The target is an Asp23/Gls24 family envelope stress response protein from Bacillota.

Target sequence: MEKALQFRSADVGTVHISDDVVGTIAGLAASEVAGVAGMSGVSLVEMLGKRNLSKGVKVTVGEKEAAVDLYVVLEYGFKIPEVALKVQENVRSAIETMTGLQVVEVNVYVQSVSVHEPKEEETRLR

Starting minibinder: MEDITEYGVYKLSDTMWLRINKYGQLAFAETEEAAERAFESEGPPTEEEKKIYKKILKYILNQ

Backbone model:
């Protein structure tokens, strides 16, 4: 039985900001943070095209508020707690600014840590 | 090795709590209550996912 998600959808009868819209805002905001390599379940092509960014985000959207769980891939070499804090701050700000919803919590789940080899051909990218 | 399987809720700052669940999954929450609820709606990870989580935990603990 899918208890929590089904109970939250009971508010559908009023003006409702889509879970997908909130999730996309969250995914974009998280991916902007230095130290975030990507969102879980979102391919590089999708990241570059800014599509399906909500795949790495679970949201619960009520009439006035939202709760957000982010599943992120982080970059090696960053202090993970510092990156998580910046993700929380940037995501909260983006959602509240763009939607007016009150974000009651932002939780950051570490899905994996990406390791970049220092001698790779990244110079051609910058 | 045994500290990799240690689970719980750890306060990192006034606004950040780390949850390590019994499978080694890590979440950063804004409150103790949110950290205690982390992973509540998730099913158990696969054996391969558990290996990944163990590596991430070691990485974070060595920072």

All structures and binding changes here were computed, not measured.

## Mutant 1

Binding-wise, the binder's p.Glu42Asp plus p.Tyr53Leu variant was predicted to be impaired. Loop residue Glu42 had salt-bridged target Lys58 and hydrogen-bonded to target Tyr71, while Tyr53 in helix 2 had grazed target Val110 and Gln111. Neither replacement held a steady contact, so either could have been responsible. The starting design remained the current lead.

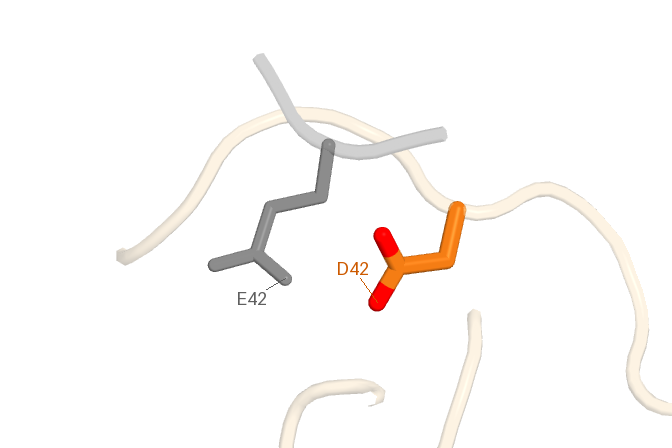
The p.Glu42Asp site, with the old side chain gray and the new orange; target residues, blue in close-ups, are too distant to appear. Throughout, dashed lines are the polar contacts of just the one model drawn; only those that persist from model to model count as bonds in the text.

## Mutant 2

Predicted affinity after p.Ala27Ile and p.Ile52Gln improved. In strand 3, Ile27 lay against target Tyr109 as alanine had, but offered more hydrophobic surface. In helix 2, Gln52 packed against target Ser112, which isoleucine had only brushed. The credit could not be divided, and both were carried forward.

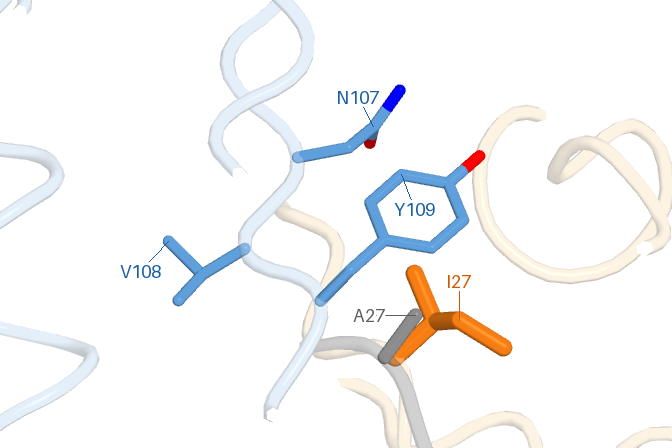
p.Ala27Ile beside target Asn107, Val108 and Tyr109.

## Mutant 3

The expected effect of p.Ile60Phe was stronger binding. This helix 2 position met target Ile80 and Pro81 before and after, so the larger aromatic ring probably covered the same nonpolar patch better. It joined the current lead.

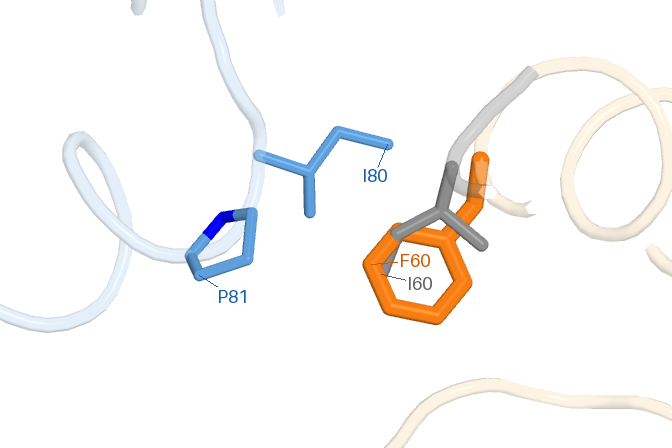
p.Ile60Phe with target Ile80 and Pro81.

## Mutant 4

With p.Met16Gln and p.Glu42Ala installed, the design was modelled as a superior binder. Met16 in strand 2 had rested on target Pro81, Ala84 and Leu85. Glutamine kept the Leu85 contact and hydrogen-bonded to the target's Pro81 backbone and Gln88, suggesting this spot suited an amide. Glu42 had already lost its steady contacts, and alanine only grazed target Tyr71. Both mutations were kept, though neither was tested alone.

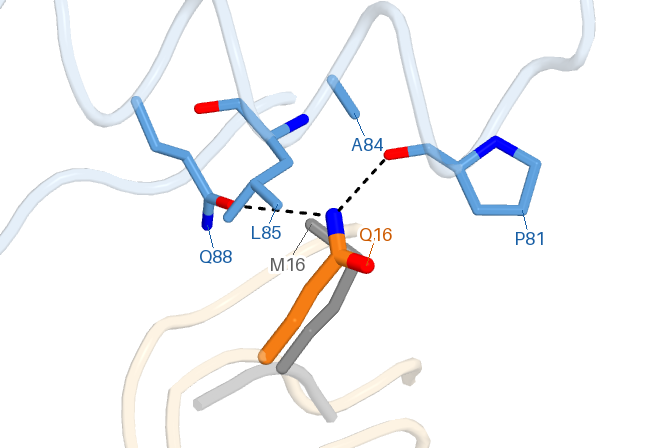
p.Met16Gln among target Pro81, Ala84, Leu85 and Gln88.

## Mutant 5

The p.Tyr53Thr variant had impaired predicted binding and was dropped. In the current lead, Tyr53 now packed against and hydrogen-bonded to target Gln111. The shorter threonine made no lasting contact, though that alone did not establish the cause.

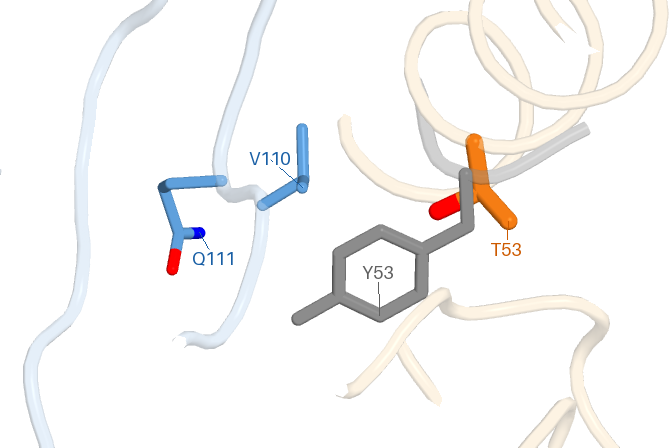
p.Tyr53Thr near target Val110 and Gln111.

## Mutant 6

After p.Phe28Ile and p.Glu49Asp, computed affinity was reduced. Phe28 in strand 3 had nestled among target Ile80, Pro81, Ala84 and Val110. Isoleucine preserved the backbone pairing with target Val108 but lost Pro81 and Val110. In helix 2, the shorter Asp49 gave up glutamate's hydrogen bond to target Gln111. Either loss could have mattered, and neither mutation was kept.

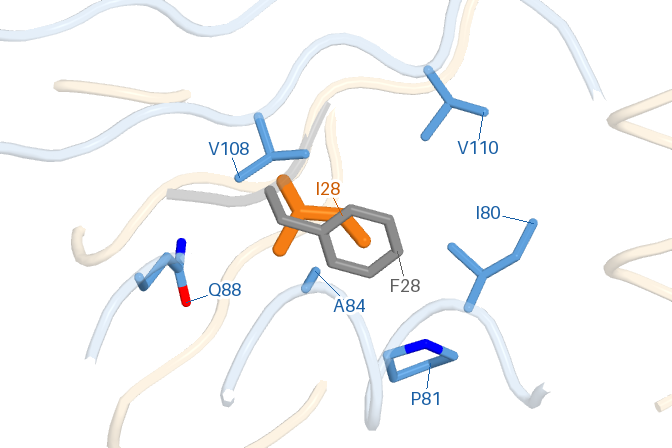
p.Phe28Ile amid target Ile80, Pro81, Ala84 and Val110.

## Mutant 7

Together, p.Ser41Phe and p.Gln63Glu were expected to weaken binding. Ser41 in helix 1 had hydrogen-bonded to target Tyr109, which phenylalanine merely brushed. The terminal Gln63 had bonded to the backbone of target Phe78 and Ile80. Glutamate, lacking the amide's hydrogen-bond donor, only skimmed that region. The pair was discarded.

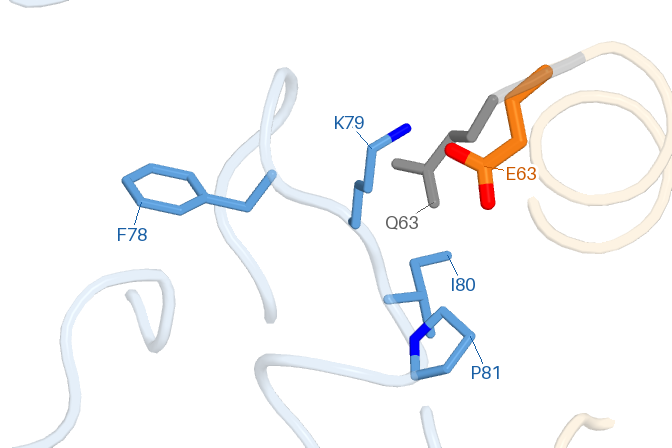
p.Gln63Glu by target Phe78, Lys79, Ile80 and Pro81.

## Mutant 8

With p.Ala29His, the model gave a roughly equivalent binder. This strand 3 position exchanged a backbone hydrogen bond to target Gln88 for packing and hydrogen bonding with target Asn107, apparently an even trade. Ala29 stayed.

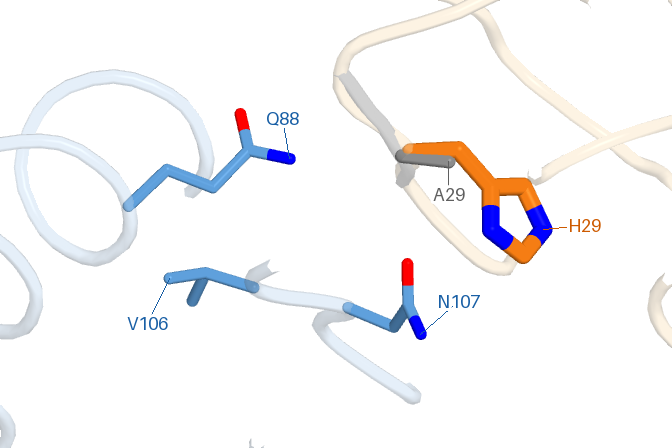
p.Ala29His near target Gln88, Val106 and Asn107.

## Mutant 9

Binding-wise, the p.Ala38Val variant was predicted to be about unchanged. Alanine in helix 1 had scarcely reached target Tyr109, whereas valine packed against it and target Asn107. The extra contact brought no clear gain, and valine was not adopted.

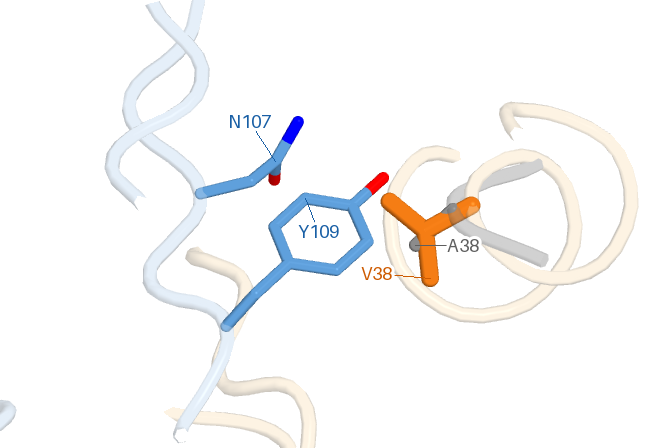
p.Ala38Val beside target Asn107 and Tyr109.

## Mutant 10

Modelled affinity after p.Glu49Lys and p.Tyr53Lys fell. Both original helix 2 residues had hydrogen-bonded to target Gln111, and neither lysine found a steady partner. Those losses or the added positive charge may have hurt. The current lead stood.

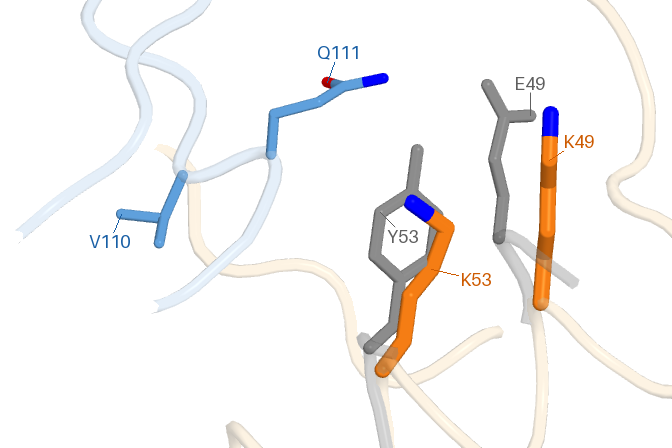
p.Glu49Lys and p.Tyr53Lys near target Val110 and Gln111.

## Mutant 11

The predicted effect of p.Gln63Asn was weaker binding. Asparagine kept the amide but was one methylene shorter, and it lost both the bonding to the target's Phe78 and Ile80 backbone and the packing on target Lys79. Reach seemed to matter, and Gln63 stayed.

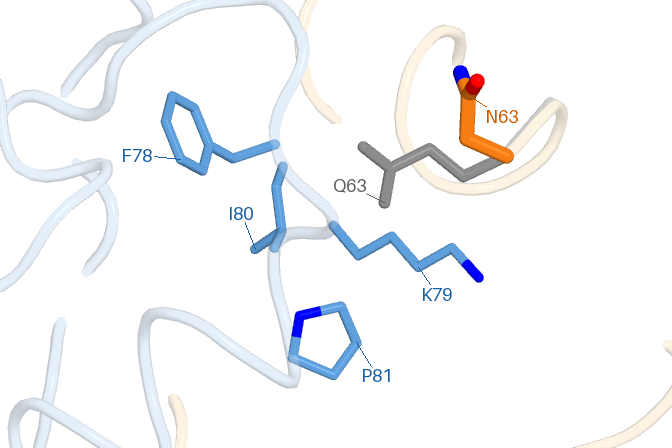
p.Gln63Asn opposite target Phe78, Lys79 and Ile80.

## Mutant 12

Carrying p.Ser41Phe and p.Gln63Met, the design was computed to be an inferior binder. Phe41 again gave up serine's bond to target Tyr109. Met63 was long enough to lie against target Lys79 and Ile80, but could not reproduce glutamine's hydrogen bonding. The effects were inseparable, and both were set aside.

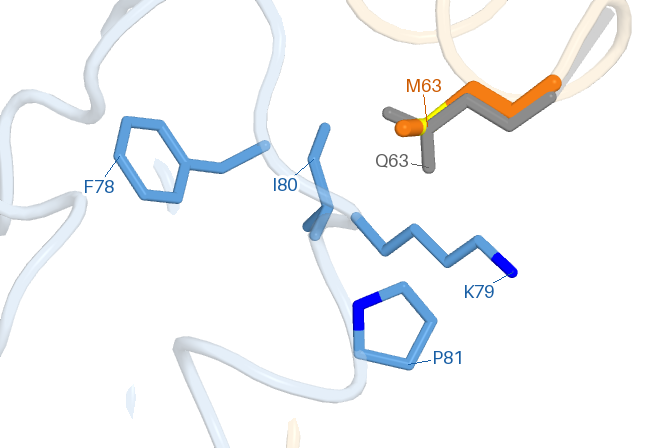
p.Gln63Met with target Phe78, Lys79 and Ile80.

## Mutant 13

The p.Gln16Trp plus p.Tyr59Phe variant was severely impaired in predicted binding and was dropped. Trp16 still bonded to target Gln88, but no longer to the target's Pro81 backbone. Tyr59 in helix 2 had packed against target Tyr76, Ile80 and Val113 and bonded to the backbone of target Gly77 and Phe78. Phenylalanine, with no hydroxyl, lost that bonding and the Ile80 contact. This was a plausible cause, but so was tryptophan's bulk.

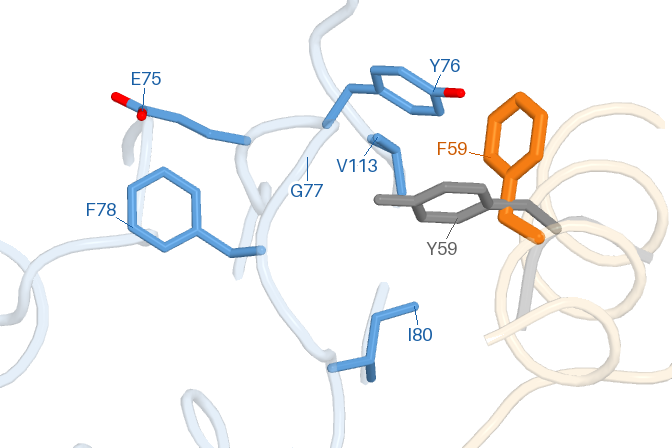
p.Tyr59Phe among target Tyr76, Gly77, Phe78, Ile80 and Val113.

## Mutant 14

Expected affinity after p.Phe28Ile and p.Ala42Met dropped sharply. Of the target side chains that had surrounded the phenylalanine ring, Ile28 kept only Ala84, and its backbone bond to target Gln88 disappeared. Met42 only brushed target Tyr71 and Tyr109. Both Ile28 mutants pointed to an underfilled hydrophobic site, although neither isolated the mutation. Nothing was carried forward.

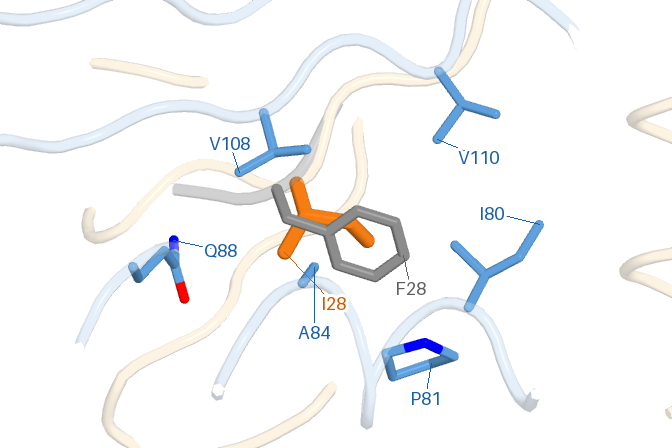
p.Phe28Ile facing target Ile80, Pro81, Ala84, Gln88 and Val110.

## Mutant 15

In the model, p.Tyr53Ala made binding neither clearly stronger nor weaker. Alanine lost tyrosine's hold on target Gln111 just as threonine had, so that contact appeared dispensable. Binder Ile27 and Phe39 gained packing elsewhere, but the contacts did not settle why alanine fared better than threonine. Tyr53 was retained.

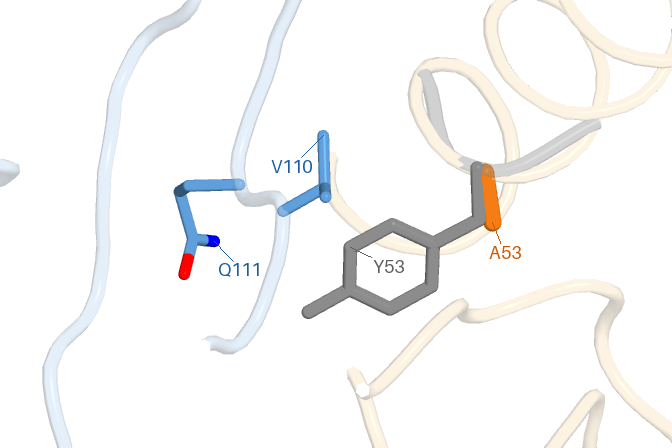
p.Tyr53Ala near target Val110 and Gln111.

## Mutant 16

With p.Arg37Met installed, the design was predicted to bind about equally well. Arg37 in helix 1 had formed a salt bridge with target Glu105, and methionine made no steady contact. The bridge evidently contributed little, as is common when water competes for the charges. The current lead was unchanged.

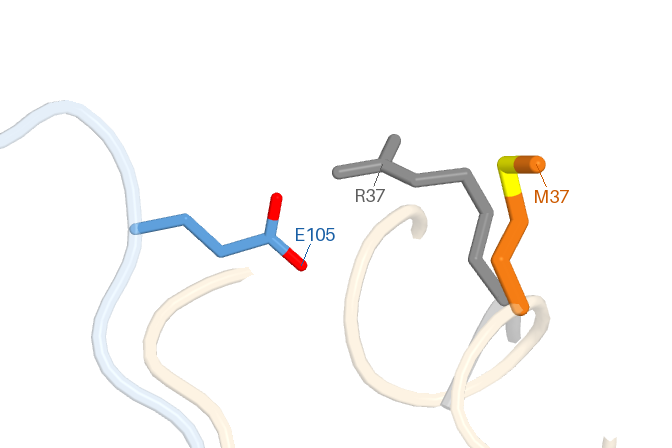
p.Arg37Met near target Glu105.

## Mutant 17

Binding-wise, the p.Gln63Trp variant was computed to be greatly impaired and was not kept. Tryptophan leaned on target Phe78 and Lys79 without making glutamine's bonds to the target backbone, and binder Tyr59 lost contact with target Val113. Bulk seemed a poor substitute for a well-placed amide.

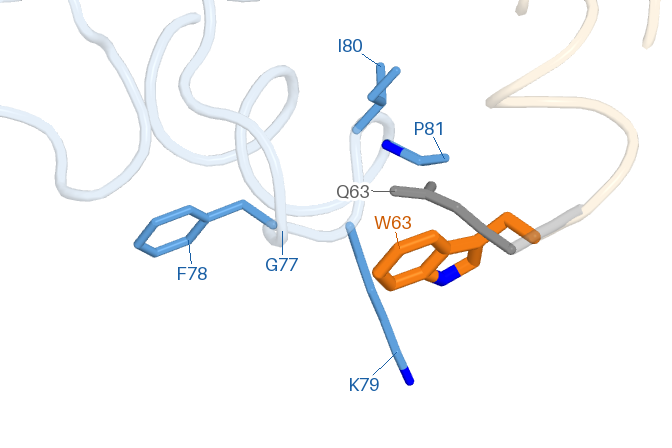
p.Gln63Trp beside target Gly77, Phe78, Lys79 and Ile80.

## Mutant 18

Predicted affinity after p.Phe60Gln was reduced. Glutamine still met target Pro81 but lost target Ile80, and binder Tyr59 again left target Val113. Like the earlier gain over isoleucine, this suggested a preference for a large nonpolar side chain. Phe60 stayed.

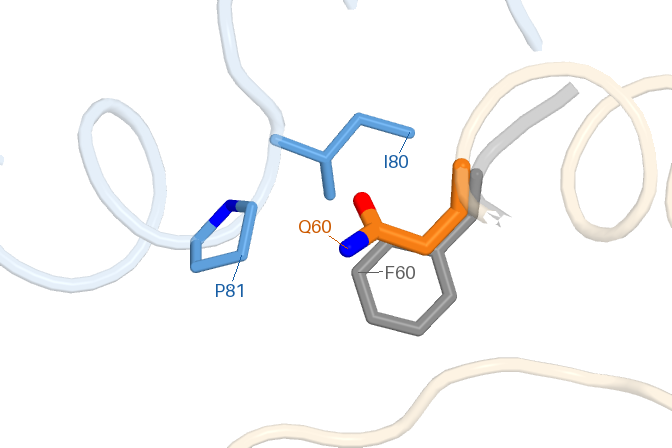
p.Phe60Gln with target Ile80 and Pro81.

## The resulting design

Mutant 4 was the best overall, combining p.Met16Gln, p.Ala27Ile, p.Glu42Ala, p.Ile52Gln and p.Ile60Phe. Its interface was modelled with confidence, and its predicted binding was far better than the starting design's.

Final sequence: MEDITEYGVYKLSDTQWLRINKYGQLIFAETEEAAERAFESAGPPTEEEKKQYKKILKYFLNQ

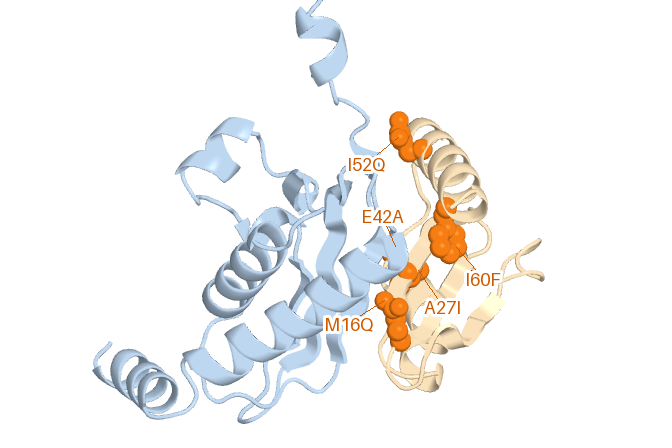
The final complex, with the target pale blue, the binder pale orange and side chains differing from the start as orange spheres.

## What this target wanted

The predictions favored a binder strand whose Leu26 and Phe28 paired with the backbone of target Val110 and Val108, alongside aromatic cover for target Ile80 and Pro81. Phenylalanine at binder position 60 had the most direct support, with Phe28 backed by paired mutations.

Around that hydrophobic center, they favored polar groups that reached the target backbone. Gln63 beat every replacement tried. Tyr59 at target Gly77 and Phe78, and Gln16 at target Pro81, fitted the same pattern, but were never changed alone. Likewise, Ile27, Gln52 and Ala42 helped only as members of pairs.

Binder positions 29, 37 and 38 tolerated the substitutions tried, and position 53 accepted alanine but not threonine. The predictions argued against shrinking Phe28, making position 60 polar, removing the Tyr59 hydroxyl, or replacing Gln63 with something shorter, acidic or hydrophobic.